Q: The target is the polyhydroxyalkanoic acid system protein: MAKISVERTHDLGKEAARAKADQLAQKLSDSYGLKPQWVGDTLEFKGSGVEGAVEVGEDLIRVDVKLGLLMSAMSGMIKTEIEKALDKALA
The starting antibody Fv, numbered sequentially along each chain, is: VH: EVQLLESGGGLVQPGGSLRLSCAASGFTLSKYSMGWVRQAPGKGLEWVSSIDTLEDSTYYADSVKGRFTISRDNSKNTLYLQMNSLRAEDTAVYYCAKGKGQSTLSGFDYWGQGTLVTVSS VL: DIQMTQSPSSLSASVGDRVTITCRASQYVDLFLNWYQQKPGKAPKLLIYSATRLQSGVPSRFSGSGSGTDFTLTISSLQPEDFATYYCQQNYDDLWTFGQGTKVEIK

A: Every structure and binding effect described here is a computational prediction, not a measurement.

Q: Do VL L31R and S50G make the Fv bind better?

A: Yes, predicted binding goes up, and this becomes the running best. VL Leu31 rests against target Ser5 and Glu7, whereas arginine forms a salt bridge with Glu7 and also contacts target Arg62. VL Gly50 keeps only the backbone hydrogen bond to Arg62. The charge pairing plausibly helps, though neither substitution is tested alone.

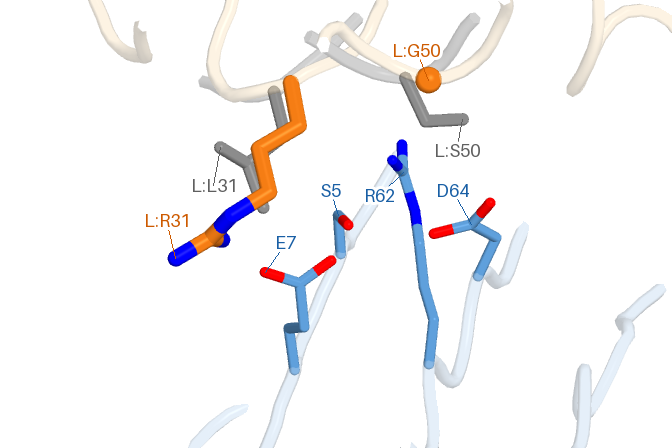
VL L31R and S50G, with old side chains gray, new ones orange, and target Ser5, Glu7, Arg62 and Asp64 blue. The close-ups each come from a single predicted structure, whose polar contacts are dashed; only those that persist from model to model count as bonds in the text.

Q: Is the design with VL Y49L and R53K worse than the running best?

A: Yes, it is predicted to bind worse. VL Tyr49, a framework residue, lies against target Glu55 and hydrogen-bonds to it, while leucine makes no lasting contact. VL Lys53 preserves the salt bridge to Glu55 but loses arginine's contact with target Leu60. Keeping the charge alone seems insufficient.

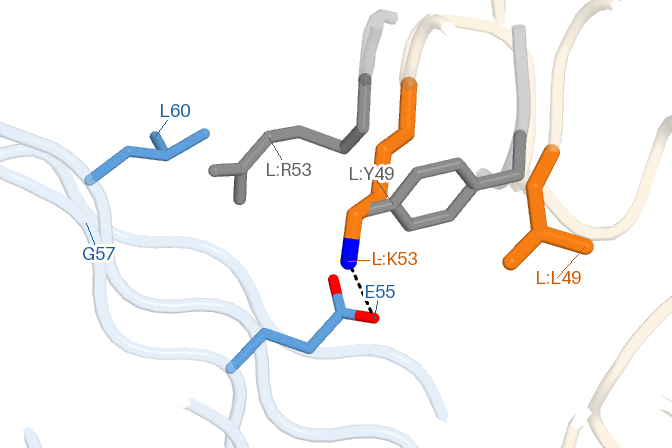
VL Y49L and R53K with target Glu55, Gly57 and Leu60.

Q: Do VH E55G and Q102R with VL G50S weaken or strengthen binding?

A: They weaken predicted binding greatly. Beforehand, VH Glu55 grazes target Met1, VH Gln102 leans on target Glu44, and VL Gly50 bonds to target Arg62. The new design cannot be placed reliably on the target, so its contacts offer no explanation.

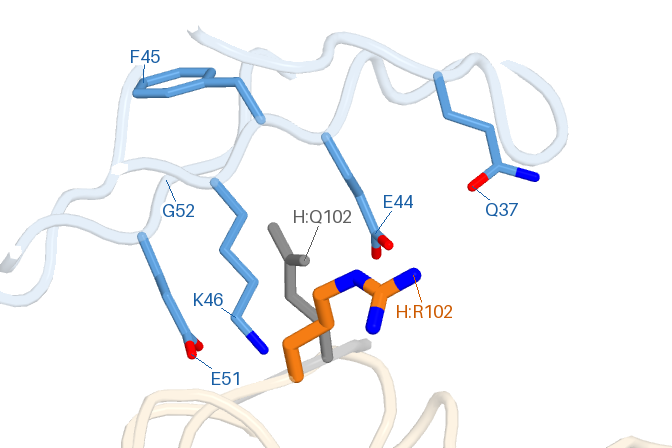
VH Q102R laid onto the earlier design's pose, with target Glu44, Lys46 and Glu51.

Q: What is the expected effect of VH L29F, Q102G and S103T?

A: They are expected to enhance binding, and all three carry forward. VH Gly102 trades glutamine's packing against target Glu44 for a backbone hydrogen bond. VH Thr103 only brushes target Glu44 and Glu51, where serine packed against Glu51, and VH position 29 stays off the interface. Glycine's flexibility may let the loop backbone approach the target, but its share is not isolated.

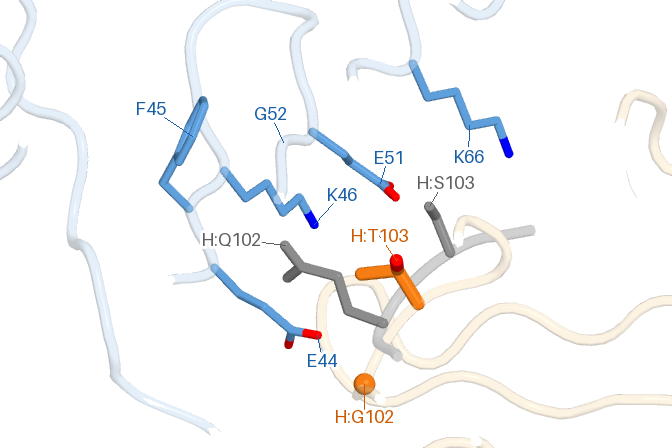
VH Q102G and S103T with target Glu44, Lys46 and Glu51.

Q: Following VH E55Q and L105I with VL R31T, how does the design compare with the running best?

A: Its modelled binding is far worse. VH Ile105 gains target Glu51 but loses leucine's contacts with target Lys3, Val65 and Lys66, and neighbouring VH Thr104 loses a backbone bond to Lys3. VL Thr31 hydrogen-bonds to target Ser5 and Arg62 but misses Glu7. VH position 55 makes no steady contact either way. Isoleucine's earlier branching and threonine's short reach may both matter.

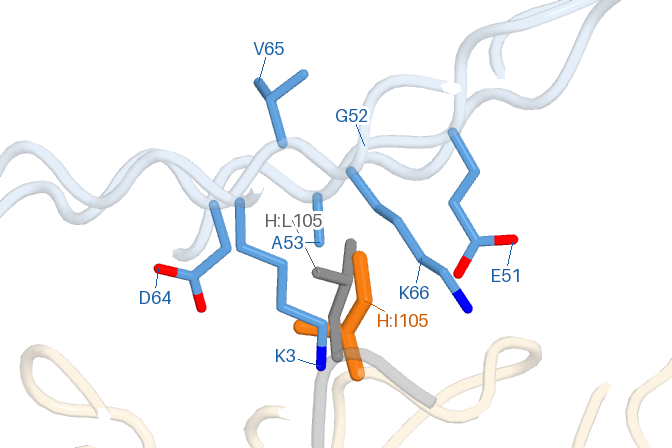
VH L105I with target Lys3, Glu51, Asp64, Val65 and Lys66.

Q: Does VH L54F with VL T52N and Y92L improve binding?

A: No, computed binding falls sharply. VH Phe54 extends leucine's contact with target Lys46 to Glu44 and Phe45. VL position 52 remains peripheral, and VL Leu92 keeps tyrosine's contacts with target Lys3. VH Leu105 loses target Val65, but these small changes hardly explain so large a drop.

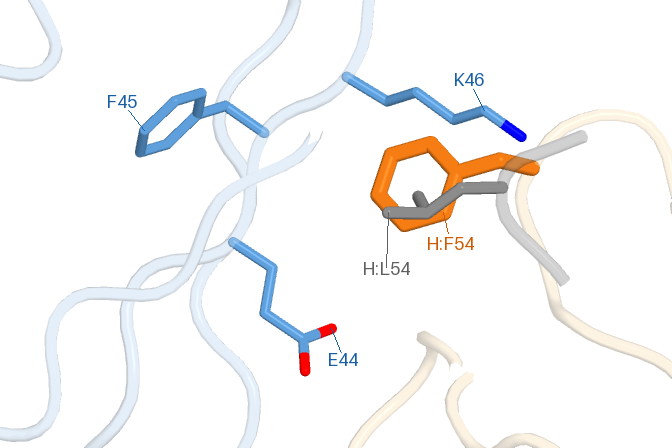
VH L54F with target Glu44, Phe45 and Lys46.

Q: Is the design with VL R31D, Y49S and R53D a poorer binder than the running best?

A: Yes, far poorer in the prediction. VL positions 49 and 53 both let go of target Glu55, and both new aspartates sit near the negative target Glu7. Salt bridges do form, from VL Asp31 to target Arg62 and from VH Lys100 to target Glu55, but they apparently cannot offset the losses and repulsion.

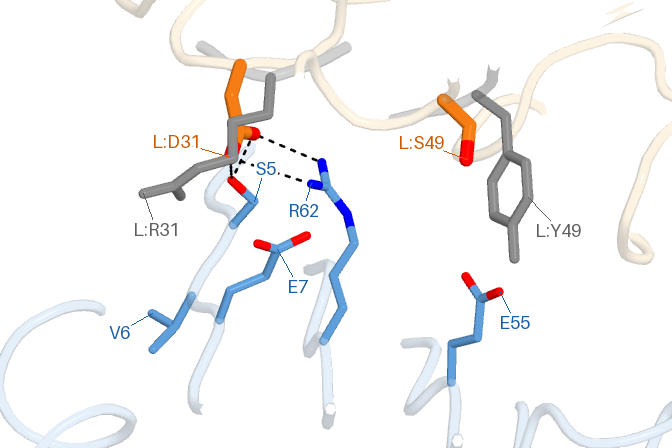
VL R31D and Y49S with target Ser5, Glu7, Glu55 and Arg62.

Q: Do VH G101Y and G102K with VL F32D weaken or strengthen binding?

A: They weaken modelled binding severely, and no trustworthy pose emerges. In the running best, both VH glycines lie by target Glu44, and VL Phe32 covers target Lys3, Ile4, Ser5 and Asp64. Bulky side chains might crowd the loop, and aspartate might repel Asp64, but this is inference from the old contacts.

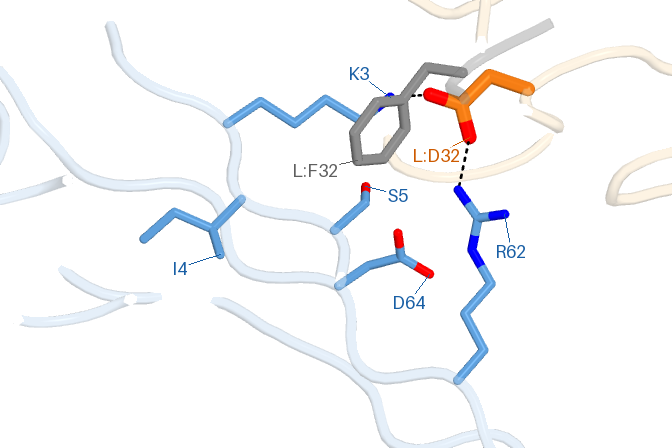
VL F32D with target Lys3, Ile4, Ser5 and Asp64.

Q: What effect is expected from VH E55D with VL F32G and A51W?

A: They are expected to diminish binding greatly, with no dependable placement on the target. Glycine removes the broad contact surface of VL Phe32, while tryptophan adds bulk where VL Ala51 just reaches target Arg62. Either could be costly. VH Glu55 has no steady contact to lose.

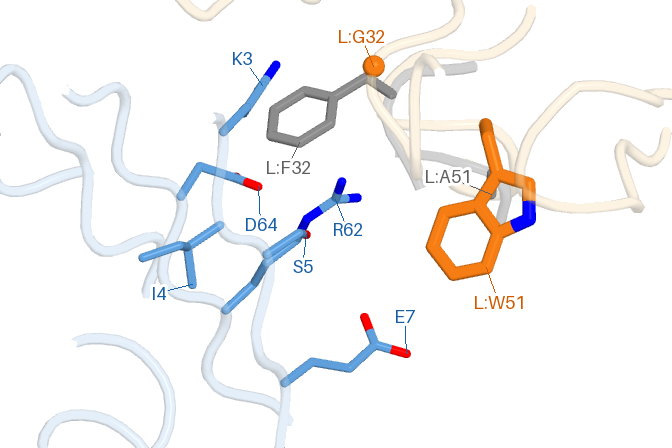
VL F32G and A51W with target Lys3, Ser5, Arg62 and Asp64.

Q: After VL F32Y and G50S, how does binding compare?

A: It is predicted to be worse than in the running best. VL Tyr32 adds hydrogen bonds to target Asp64 and the Ile4 backbone, but stops packing against Ile4 and Ser5. VL Ser50 engages target Arg62 through its side chain, while VL Arg31 loses its backbone bond to Arg62 and sits near that like charge. Extra hydrogen bonds may not repay disturbed packing.

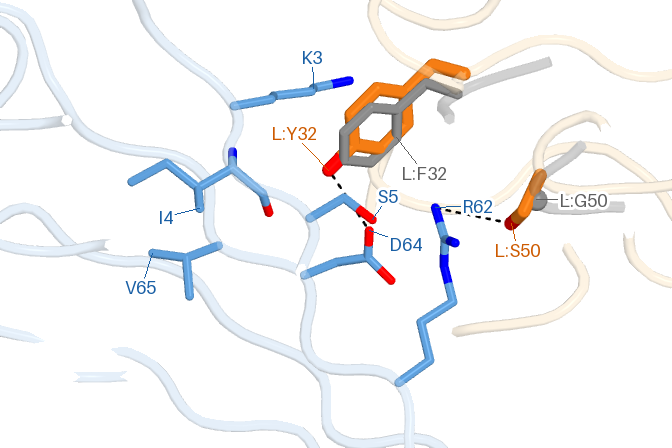
VL F32Y and G50S with target Ile4, Ser5, Arg62 and Asp64.

Q: Do VH Y59W and L105K with VL Y49K make it bind better?

A: No, predicted binding is much weaker, and the pose is unresolved. All three original residues make contacts: VH Tyr59 hydrogen-bonds to target Lys66, VL Tyr49 does so to target Glu55, and VH Leu105 nestles against target Lys3 and Lys66. Another lysine beside those two is plausibly unfavorable, though the effects cannot be separated.

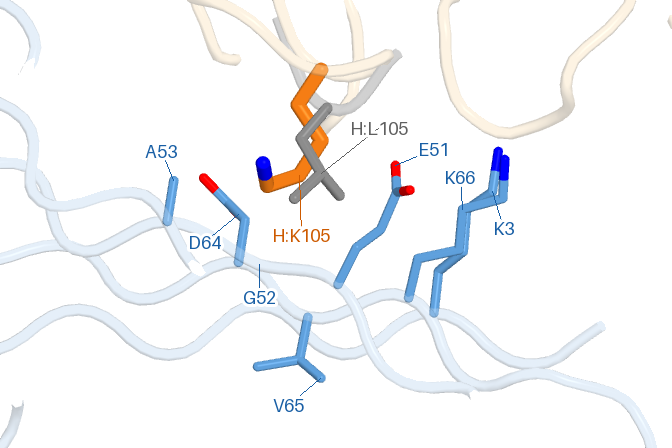
VH L105K with target Lys3, Gly52, Asp64 and Lys66.

Q: Is the design with VH L54E plus VL R31L and G50S worse than the running best?

A: Yes, its computed binding is worse. VH Glu54 loses leucine's contact with target Lys46 and forms no salt bridge in return. The VL substitutions restore the starting residues, adding contact with target Arg62 but giving up target Glu7. This fits the earlier preference for VL Arg31 with Gly50, although the VH change may contribute.

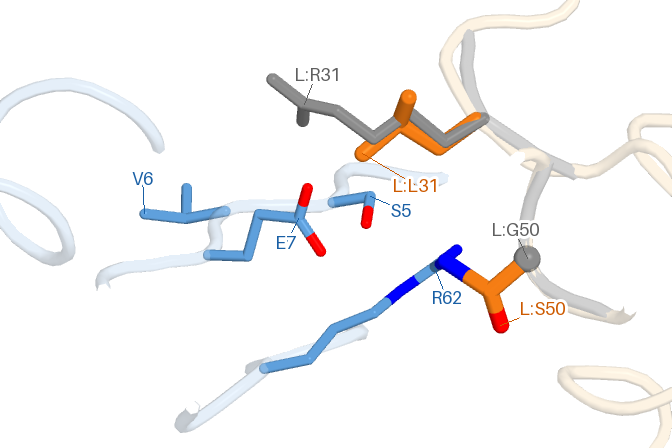
VL R31L and G50S with target Ser5, Glu7 and Arg62.

Q: Does VH L105M with VL R31I and Y92N weaken or strengthen binding?

A: The combination weakens predicted binding by a wide margin and leaves no credible pose. It alters three contact points at once: VH Leu105 against target Gly52 and Asp64 through Lys66, VL Arg31 at target Glu7, and VL Tyr92 at target Lys3. Which matters most is unclear.

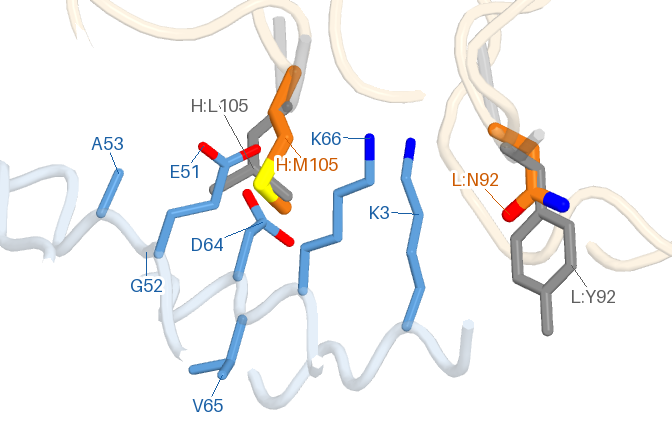
VH L105M and VL Y92N with target Lys3, Gly52, Asp64 and Lys66.

Q: What is the expected effect of VL G50Q, A51I and R53M?

A: A large loss of binding is expected, and the Fv's position becomes uncertain. VL Gly50 and Ala51 are small residues beside target Arg62, so larger ones may not fit. Uncharged methionine also cannot reproduce the salt bridge from VL Arg53 to target Glu55.

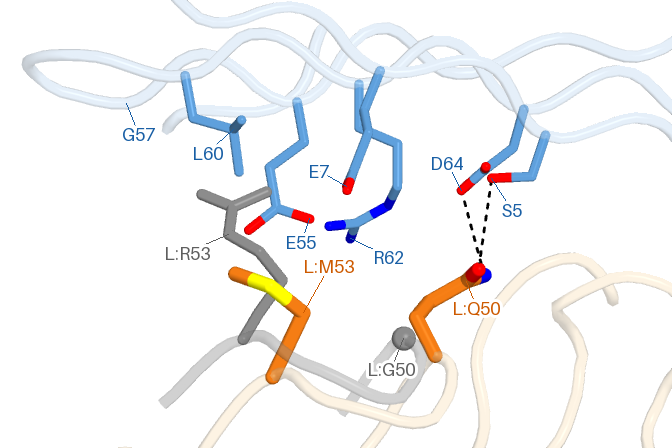
VL G50Q and R53M with target Glu55, Leu60 and Arg62.

Q: Following VH E55G, S57T and G99L, how does the design compare?

A: It is predicted to bind better and becomes the running best. None of these positions holds a steady target contact before or after. Elsewhere, VH Gly102 gains a backbone bond to target Lys46, VH Thr103 settles against target Glu44 and Glu51, and VH Asp52 no longer sits close to the like-charged Glu51. The benefit seems indirect, perhaps through loop shape.

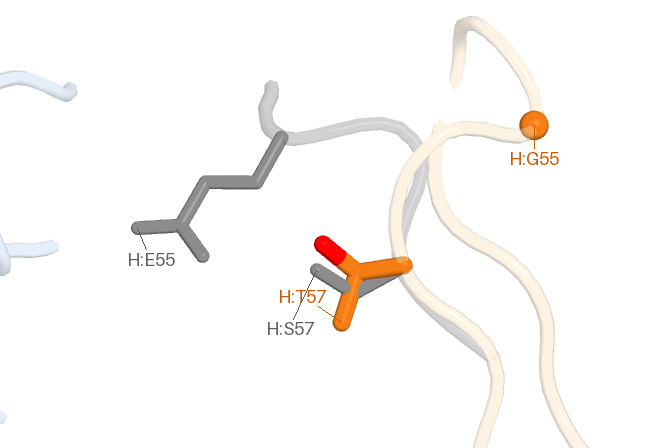
VH E55G and S57T, with the old binder laid onto the new pose and no target residue near enough to draw.

Q: Do VH T104D and VL N91T improve binding?

A: No, modelled binding goes down. VH Thr104 hydrogen-bonds to both target Lys3 and Glu51. Aspartate forms salt bridges with target Lys3 and Lys66, but faces the negative Glu51, which VH Thr103 and Leu105 also cease to pack against. VL Thr91 retains the backbone bond to Lys3. A neutral hydroxyl may suit this mixed-charge patch better.

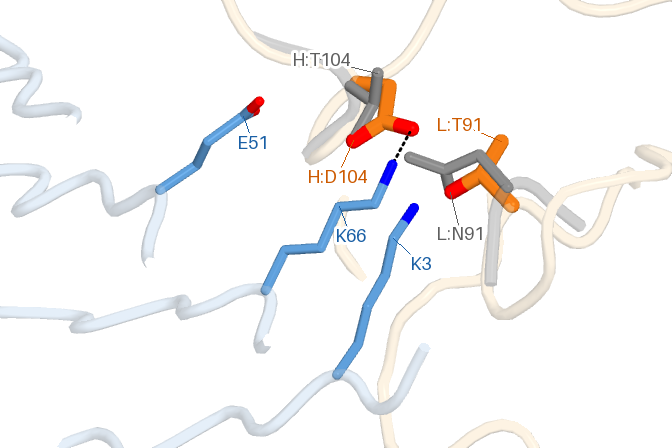
VH T104D and VL N91T with target Lys3, Glu51 and Lys66.

Q: Is the design with VH D56G and K100S plus VL V29I worse than the running best?

A: Yes, it is predicted to be far worse, with no reliable pose. VH Lys100 only skims target Val39, and VH Asp56 and VL Val29 have no stable contact, so the contacts do not explain the result.

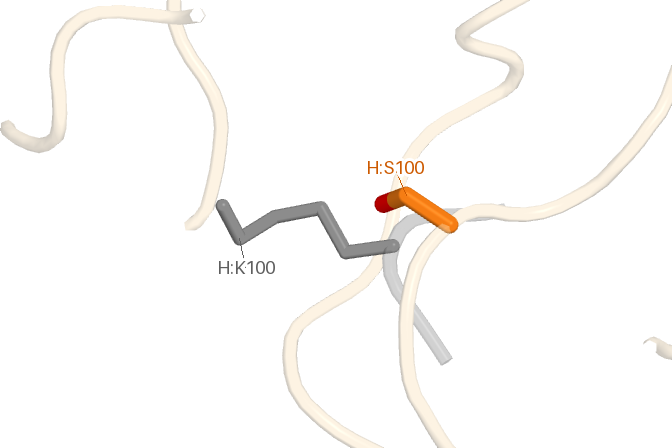
VH K100S, with no target residue close enough to show.

Q: Do VH L54D and D56G weaken or strengthen binding?

A: Neither; predicted binding stays about the same, and the running best is unchanged. Neither position touches the target steadily before or after. Since VH D56G is tolerated here, it is unlikely to be the sole cause of the previous design's drop.

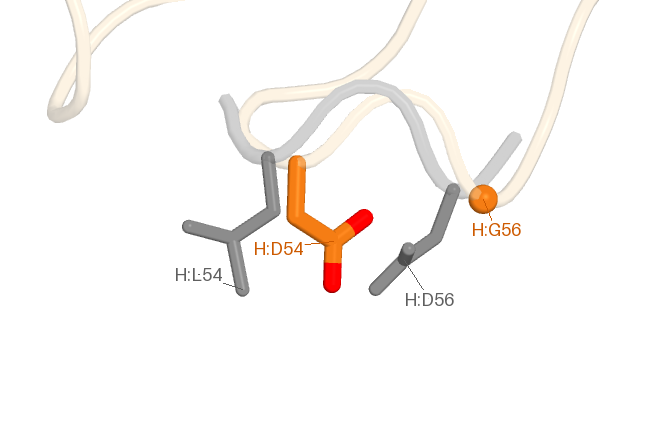
VH L54D and D56G, with no target residue within drawing range.

Q: Which design is best overall?

A: It carries VH L29F, E55G, S57T, G99L, Q102G and S103T with VL L31R and S50G. It is predicted to bind far better than the start, and its interface is modelled with confidence. Its sequence is: VH: EVQLLESGGGLVQPGGSLRLSCAASGFTFSKYSMGWVRQAPGKGLEWVSSIDTLGDTTYYADSVKGRFTISRDNSKNTLYLQMNSLRAEDTAVYYCAKLKGGTTLSGFDYWGQGTLVTVSS VL: DIQMTQSPSSLSASVGDRVTITCRASQYVDRFLNWYQQKPGKAPKLLIYGATRLQSGVPSRFSGSGSGTDFTLTISSLQPEDFATYYCQQNYDDLWTFGQGTKVEIK

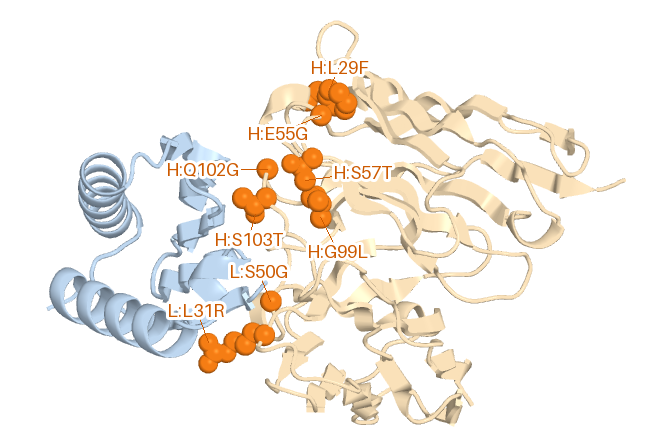
The whole final complex, with the target pale blue, the binder pale orange, and side chains that differ from the start as orange spheres.

Q: What does this target want from a binder?

A: The predictions favor a close fit to strands that mix positive and negative charges. In the third VH binding loop, that means Gly102 making backbone bonds to target Glu44 and Lys46, neutral Thr104 bridging target Lys3 and Glu51, and Leu105 supplying nonpolar packing around target Lys3, Gly52 and Asp64. VH Tyr59 and VL Asp94 add polar partners for target Lys66.

In VL, they favor long, positive Arg31 beside target Glu7, the plain aromatic ring of Phe32 over target Lys3 through Ser5, and tiny Gly50 next to target Arg62. VL Tyr49 and Arg53 give target Glu55 a hydrogen bond and a salt bridge.

The predictions go against designs with acidic side chains near target Glu7 or Glu51, long basic residues at VH 102, bulk at VL 50 and 51, or replacements for VH Leu105 and VL Phe32, even conservative ones. Because substitutions always come in groups, these preferences are inferences. Across the designs, a new hydrogen bond or salt bridge often fails to raise predicted binding when existing packing is lost.